# A nanobody interface with the exodeoxyribonuclease 7 small subunit

The target is the small subunit of exodeoxyribonuclease 7 from the Bacteroidota/Chlorobiota group. Its binding site combines the N-terminal loop with a helical surface of mixed hydrophobic and charged residues.

Target sequence: MIEWSLEEKLLRLEEISSALDKGELAIEVQLALYEEGVTLARQCREYIDKAKLKITELGSMLQDQADGSSEDE

Starting nanobody (VHH) sequence: QVQLVESGGGLVQPRGSLRLSCAASGFIFTVAIMSWYRQAPGKEREMVSTIRLLIDKTNYSDSVKGRFTISRDNAKNTVYLHMNSLKPEDTAVYYCNARLLDGDPWGQGTQVTVSS

Computed backbone of the complex, before any changes:
Amino acid sequence: MIEWSLEEKLLRLEEISSALDKGELAIEVQLALYEEGVTLARQCREYIDKAKLKITELGSMLQDQADGSSEDE
Amino acid sequence: QVQLVESGGGLVQPRGSLRLSCAASGFIFTVAIMSWYRQAPGKEREMVSTIRLLIDKTNYSDSVKGRFTISRDNAKNTVYLHMNSLKPEDTAVYYCNARLLDGDPWGQGTQVTVSS
């Protein structure tokens, strides 16, 4: 299974948004595109959230290396 | 039910031509993203060409640019891959793909063999 990259999802979202803004498609097709757009937006948010967690994890690793001491929290 | 059925593969001589077909059903064809991939023995499956039917935009891998052309026939819900100036390194199983959110359907593949 080939996974969509964030860039691919964002590109598709732009295509869908542009097509829906024109309003030239049959209503059934517009509803299908809207459903796809909502799903893609949710997937993009999930990807970004995971990336933020990874960045936080890397920052913690670098901090542990630099001081060699624990800080109270 | 989503179906993708490839056809048109075969044995062809170098510098020959071949046309692959992918008949699609079970989704709204005219707004889909359709691709051809290929997989040679011992290699990973690689993208060959993509057509974004909603905006009528095509892309090609560097290895096939100028030799292959992707096209569509909306009346038949079919995407084609026109392959010209074929080389032995084009030998592979060619797969049709649709990029769908609730699945990533593939056809069964069609063998293309370019031999001397």

Residues are numbered sequentially along each chain, not by an antibody scheme. All structures and binding effects are computed rather than measured, and may be mistaken. Each candidate is made from the best design so far, the incumbent, and compared with it. Mutations are always in the binder.

## CDR contacts with the helices and the N-terminal loop

The first candidate combines Arg52→Asp, Arg99→Phe and Leu101→Arg. In the starting binder, Arg52 and Arg99 form salt bridges with target Glu15 and Glu8, respectively, while Leu101 rests against target Glu36, Thr39 and Leu40. Our model estimates that these mutations greatly diminish binding. No reliable bound pose emerges. Removing both salt bridges and placing an acid near Glu15 are plausible causes, although the effects cannot be separated.

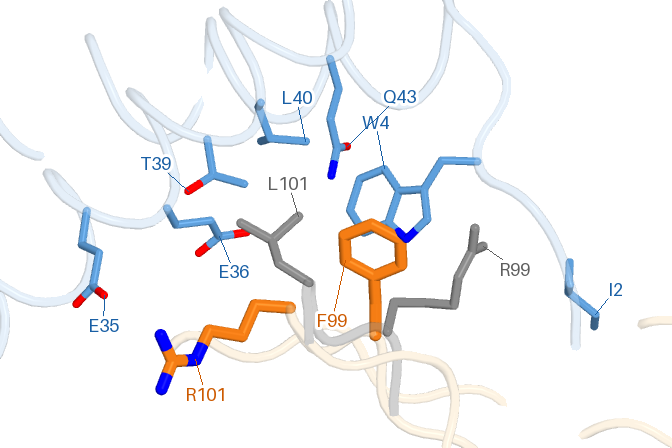
Arg99→Phe and Leu101→Arg overlaid on the incumbent's pose, with old side chains gray, new ones orange, and target residues including Trp4, Glu36 and Leu40 blue. Throughout, dashed lines are the polar contacts of just the one model drawn; a bond that most other predictions lack is treated as absent in the text.

Consider next Leu54→Lys, Leu101→Thr and Asp104→Ser. Binder Leu54 touches target Glu15, Ala19 and Leu33, Leu101 covers the patch around target Leu40, and Asp104 hydrogen-bonds to the backbone of target Ile2. The combination is predicted to hurt binding severely. Its placement is uncertain, but making both leucines polar probably sacrifices hydrophobic packing.

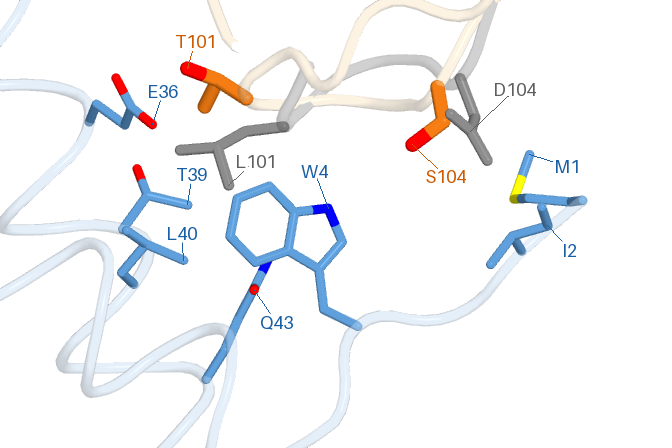
Leu101→Thr and Asp104→Ser overlaid on the incumbent's pose, with target Met1, Ile2, Glu36 and Leu40.

Val31→Asp alters a CDR1 residue whose side chain meets target Leu33 and whose backbone hydrogen-bonds to target Arg12. It is likely a major setback for predicted binding. The model finds no convincing complex. A carboxylate is presumably costly to strip of water beside Leu33, even with Arg12 nearby.

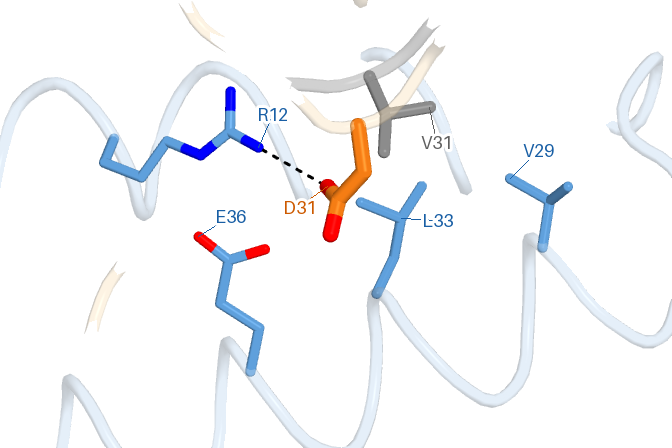
Val31→Asp with target Arg12, Val29, Leu33 and Glu36.

Leu54→Gln and Ile55→Thr change adjacent CDR2 residues that both lie against target Glu15, with the leucine also reaching Ala19 and Leu33. The predicted classification is affinity-reducing. New contacts cannot be assigned with confidence. Glutamine may suit the nonpolar patch less well than leucine, but neither mutation is tested alone.

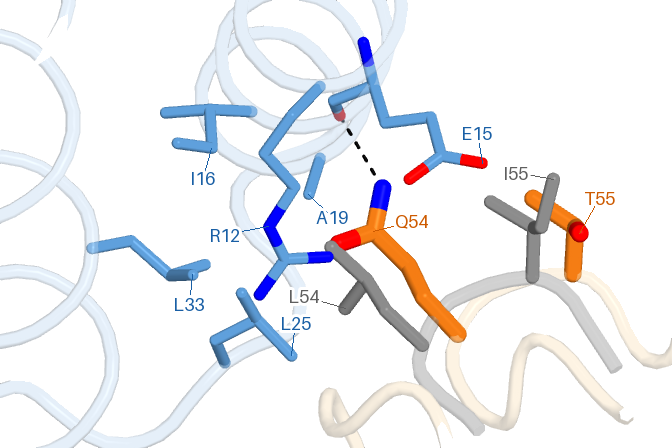
Leu54→Gln and Ile55→Thr with target Glu15, Ile16, Ala19 and Leu33.

Leu54→Asp and Leu101→Glu replace the leucines that contact the patches around target Leu33 and Leu40. Here is what the pair does in the model: it lowers affinity sharply. The binder has no well-defined pose. Both acids would sit near target glutamates, Glu15 and Glu36, so repulsion may compound the loss of hydrophobic surface.

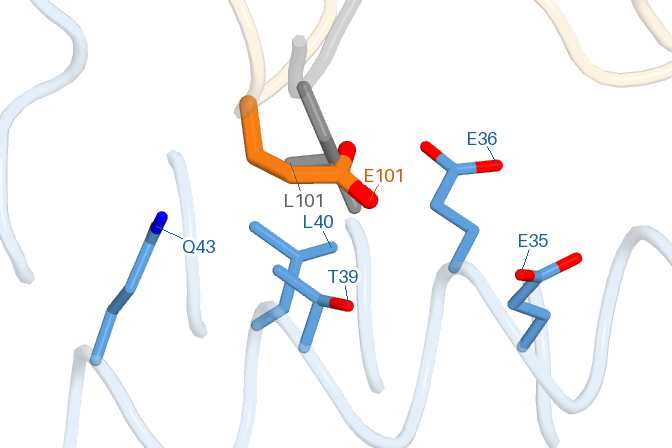
Leu101→Glu with target Glu35, Glu36, Thr39, Leu40 and Gln43.

Val31→Phe enlarges the side chain beside target Leu33, while Leu101→Ile shifts the branch point of the one facing target Glu36, Thr39 and Leu40. Our model estimates a large loss of binding. It offers no dependable geometry. Both positions remain hydrophobic, which points to shape, perhaps crowding by the phenyl ring.

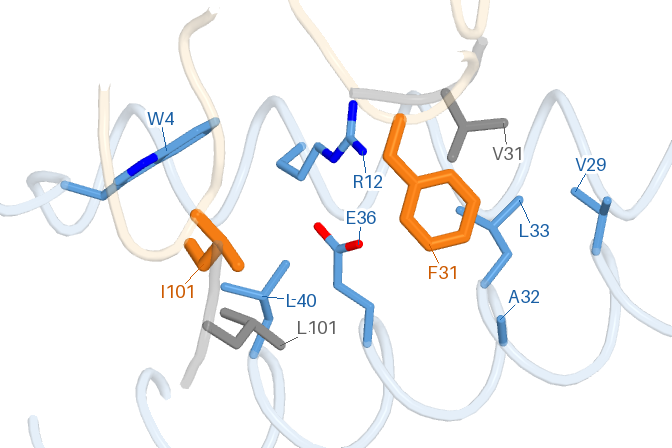
Val31→Phe and Leu101→Ile with target Arg12, Leu33, Glu36 and Leu40.

Now take Ile33→Asp, Leu54→Phe and Arg99→Phe. Binder Ile33 leans on target Arg12, and Leu54 on target Glu15, Ala19 and Leu33. Binder Arg99 lies along target Ile2 and Trp4 while pairing with Glu8. These mutations are expected to hurt binding badly. With no trustworthy pose, altered packing and the loss of the Glu8 salt bridge both remain possible explanations.

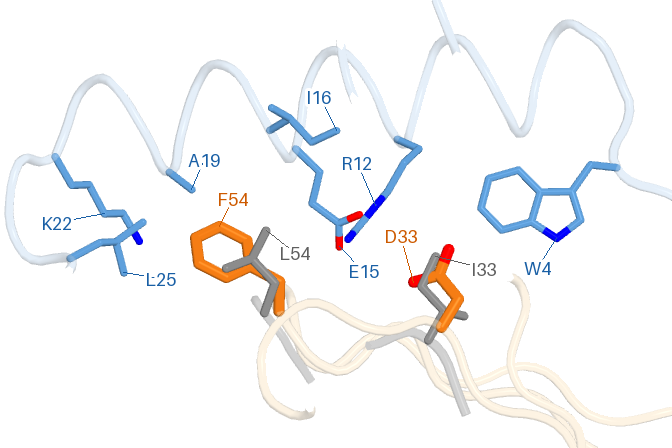
Leu54→Phe and Ile33→Asp with target Trp4, Arg12, Glu15 and Ala19.

## The surface around target Glu15 and Leu33

Leu54→Tyr alone changes the side chain that spans target Glu15, Ala19 and Leu33. By prediction, it is likely a setback. The tyrosine keeps Ala19 and reaches target Leu25 but gives up Glu15 and Leu33, while binder Val31 gains contact with target Val29. The ring seems unable to settle where leucine sits, and the added contacts apparently do not compensate.

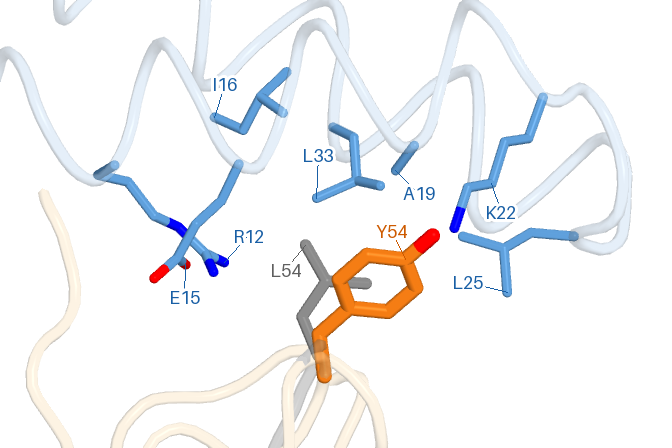
Leu54→Tyr with target Glu15, Ala19, Leu25 and Leu33.

The next candidate carries Val31→Asp, Leu54→His and Asp104→Gln. The original valine and leucine share target Leu33, and the aspartate contacts target Met1 and Ile2. The model classifies it as strongly affinity-reducing. No clear binding mode is found. Val31→Asp causes a large predicted loss by itself, so this result says little about the other mutations.

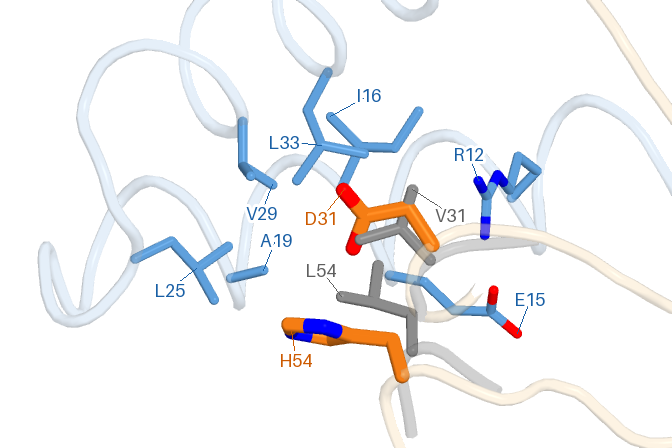
Leu54→His and Val31→Asp overlaid on the incumbent's pose, with target Arg12, Glu15, Ala19 and Leu33.

Leu54→Phe, now on its own, replaces the leucine touching target Glu15, Ala19 and Leu33 with a nonpolar ring. Its computed effect is to lower affinity steeply. The complex cannot be modelled reliably. Together with tyrosine, this suggests that the site prefers a branched aliphatic shape, though the contacts do not explain why phenylalanine fares worse.

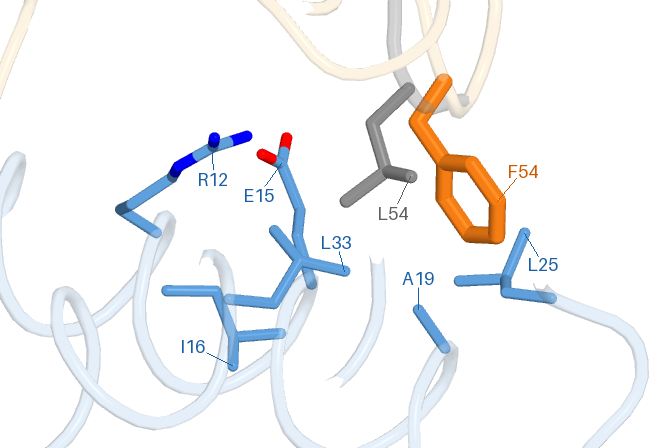
Leu54→Phe with target Glu15, Ile16, Ala19, Leu25 and Leu33.

Val31→Trp puts the largest side chain at the position that touches target Leu33 and bonds through its backbone to target Arg12. Our model estimates that binding falls greatly. The pose is unresolved. Because the binder's main chain runs close to the target here, there may be no room for an indole.

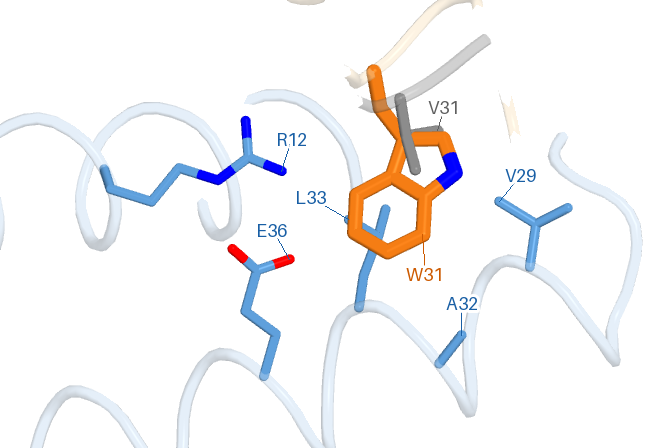
Val31→Trp with target Arg12, Val29, Ala32, Leu33 and Glu36.

Turn to Arg52→Ser, which shortens the CDR2 residue that lies over target Leu11 and forms the salt bridge with Glu15. It is predicted to hurt binding. Serine hydrogen-bonds to Glu15 but no longer reaches Leu11. Elsewhere, binder Ile33 gains target Trp4, and binder Leu101 loses target Leu40. A neutral hydrogen bond appears to be an incomplete substitute for arginine's charge and reach.

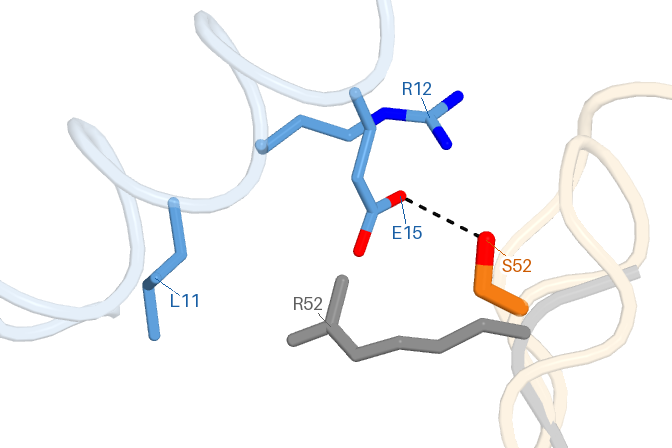
Arg52→Ser with target Leu11, Arg12 and Glu15.

Val31→Tyr, Leu54→Trp and Leu101→Asn change both residues that contact target Leu33, along with the one beside target Leu40. The set is likely a severe setback for modelled affinity. No credible pose results. The loss is consistent with the single aromatic substitutions at binder positions 31 and 54, leaving the asparagine's contribution unknown.

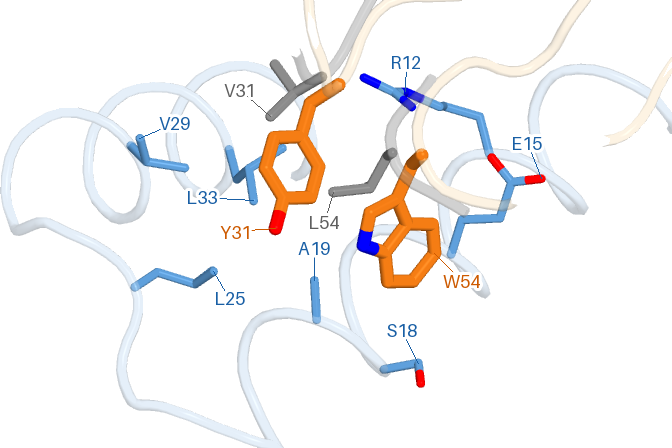
Leu54→Trp and Val31→Tyr with target Arg12, Glu15, Ala19, Val29 and Leu33.

## CDR3 and the target's N-terminus

Leu101→Val and Asp104→Ser both shorten CDR3 side chains. The leucine meets target Glu36, Thr39 and Leu40, while the aspartate touches target Met1 and hydrogen-bonds to the Ile2 backbone. The predicted classification is affinity-enhancing, and this candidate becomes the incumbent. Binder Val101 retains the leucine's partners, whereas Ser104 only grazes target Met1, Ile2 and Trp4. The aspartate's hydrogen bond thus seems dispensable. Removing a negative charge near an acidic target may help, but neither mutation can be credited alone.

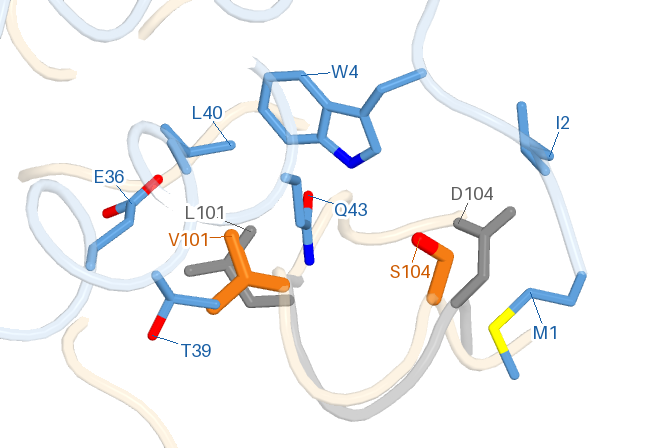
Leu101→Val and Asp104→Ser with target Met1, Ile2, Trp4, Glu36, Thr39 and Leu40.

Asn97→Leu changes a residue at the base of CDR3 that touches target Ile2 in the incumbent. Here is its predicted effect: it raises affinity, and the mutation is carried forward. Leucine contacts the same target residue. Exchanging a polar amide for a hydrocarbon of similar size probably gives Ile2 a better-matched neighbour.

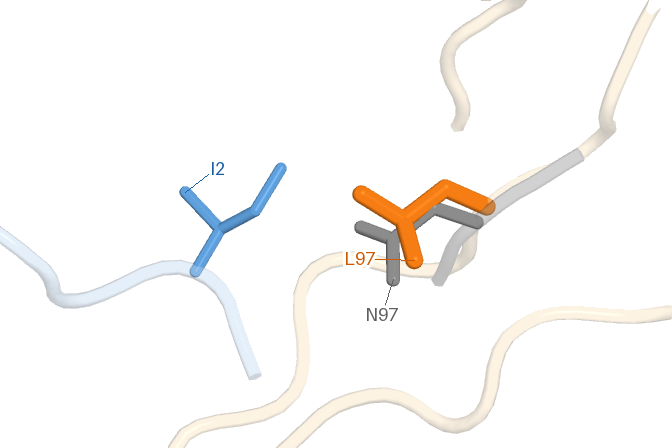
Asn97→Leu with target Ile2.

## The helical patches at target Glu15 and Leu40

Arg52→Gly and Ile55→Val trim two CDR2 residues that contact target Glu15, with the arginine also covering target Leu11. Our model estimates that the pair drastically diminishes binding. It cannot place the binder with confidence. Glycine supplies no salt bridge and may loosen the loop, in keeping with the predicted loss for serine, although valine's share is not isolated.

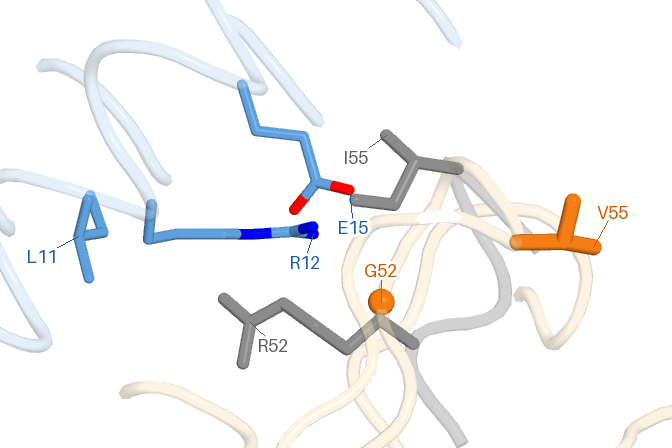
Arg52→Gly and Ile55→Val with target Leu11, Arg12 and Glu15.

Consider Leu53→Gly, Ile55→Thr and Val101→Ile. Binder Leu53 has no persistent target contact, Ile55 touches target Glu15, and Val101 meets target Glu36, Thr39 and Leu40. The combination is predicted to help binding, and all three mutations enter the incumbent. Gly53 still lacks a steady partner, Thr55 keeps Glu15, and Ile101 adds target Gln43. Binder Leu54 also shifts from target Ala19 to Ile16.

The gain may come from isoleucine's reach, an adjustment of CDR2, or both. Thr55 and Ile101 each appear in an earlier, poorer candidate, which shows why a combined loss cannot be charged to every mutation in it.

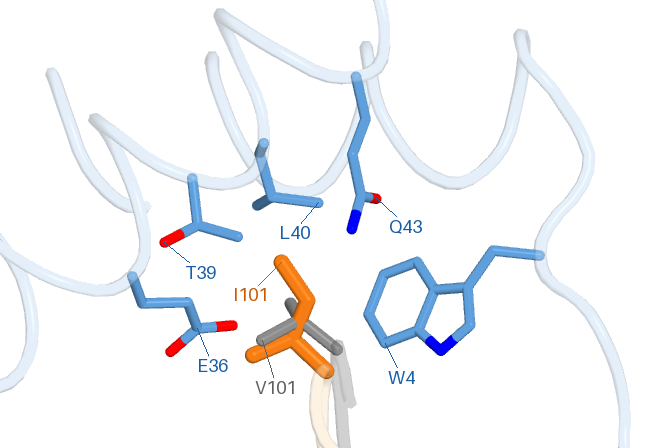
Val101→Ile with target Trp4, Glu36, Thr39, Leu40 and Gln43.

Val31→Ile and Ile101→Leu exchange aliphatic residues. The valine contacts target Arg12 and Leu33, and the isoleucine spans target Glu36, Thr39, Leu40 and Gln43. The pair is likely a wash for predicted binding, so the incumbent stays. Binder Ile31 preserves valine's contacts, Leu101 trades Gln43 for target Trp4, and binder Ile28 loses target Val29. These small changes may be individually tolerated, or they may offset each other.

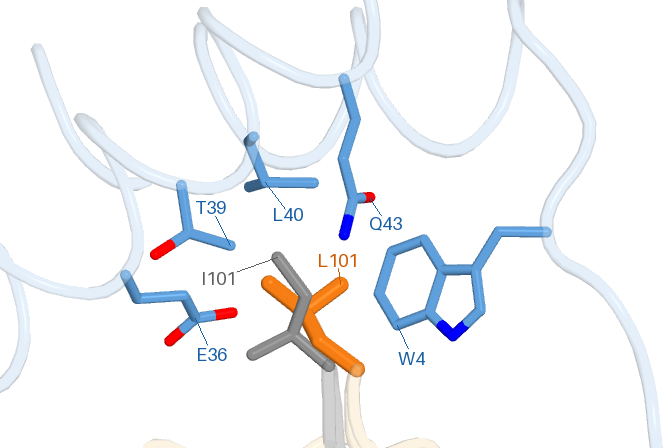
Ile101→Leu with target Trp4, Glu36, Thr39, Leu40 and Gln43.

## The whole interface

The best design overall differs from the start by Leu53→Gly, Ile55→Thr, Asn97→Leu, Leu101→Ile and Asp104→Ser. It is predicted to bind far better, and its interface is modelled with confidence.

Final sequence: QVQLVESGGGLVQPRGSLRLSCAASGFIFTVAIMSWYRQAPGKEREMVSTIRGLTDKTNYSDSVKGRFTISRDNAKNTVYLHMNSLKPEDTAVYYCLARLIDGSPWGQGTQVTVSS

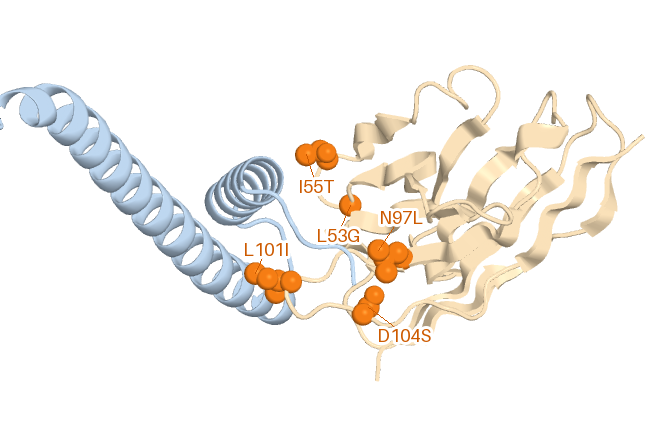
The final complex, with the target pale blue, the binder pale orange, and side chains that differ from the start as orange spheres.

On the target's helices, the predictions favor aliphatic side chains of moderate size. Binder position 31 suits valine, and apparently isoleucine, beside target Leu33, with its backbone bonded to target Arg12. Position 54 does best with leucine, which contacts target Glu15, Ile16 and Leu33. Position 101 accommodates valine, isoleucine or leucine against target Glu36, Thr39 and Leu40.

At the target's N-terminus, the predictions favor nonpolar surroundings for Ile2, supplied by binder Leu97 and the framework residues Tyr37 and Trp106. Binder position 104 need not be acidic, and position 55 can be threonine. Arginine is preferred at binder position 52, opposite target Glu15. Binder Arg99 similarly pairs with target Glu8 while contacting Ile2, Trp4 and the Glu3 backbone, although it is only ever replaced alongside other mutations.

The clearest predicted liabilities are aspartate or tryptophan at binder position 31, aromatic rings at 54, and loss of the arginine at 52. Polar or charged residues at 54 and 101 also appear only in poorer candidates, but that evidence comes from combinations and is less certain.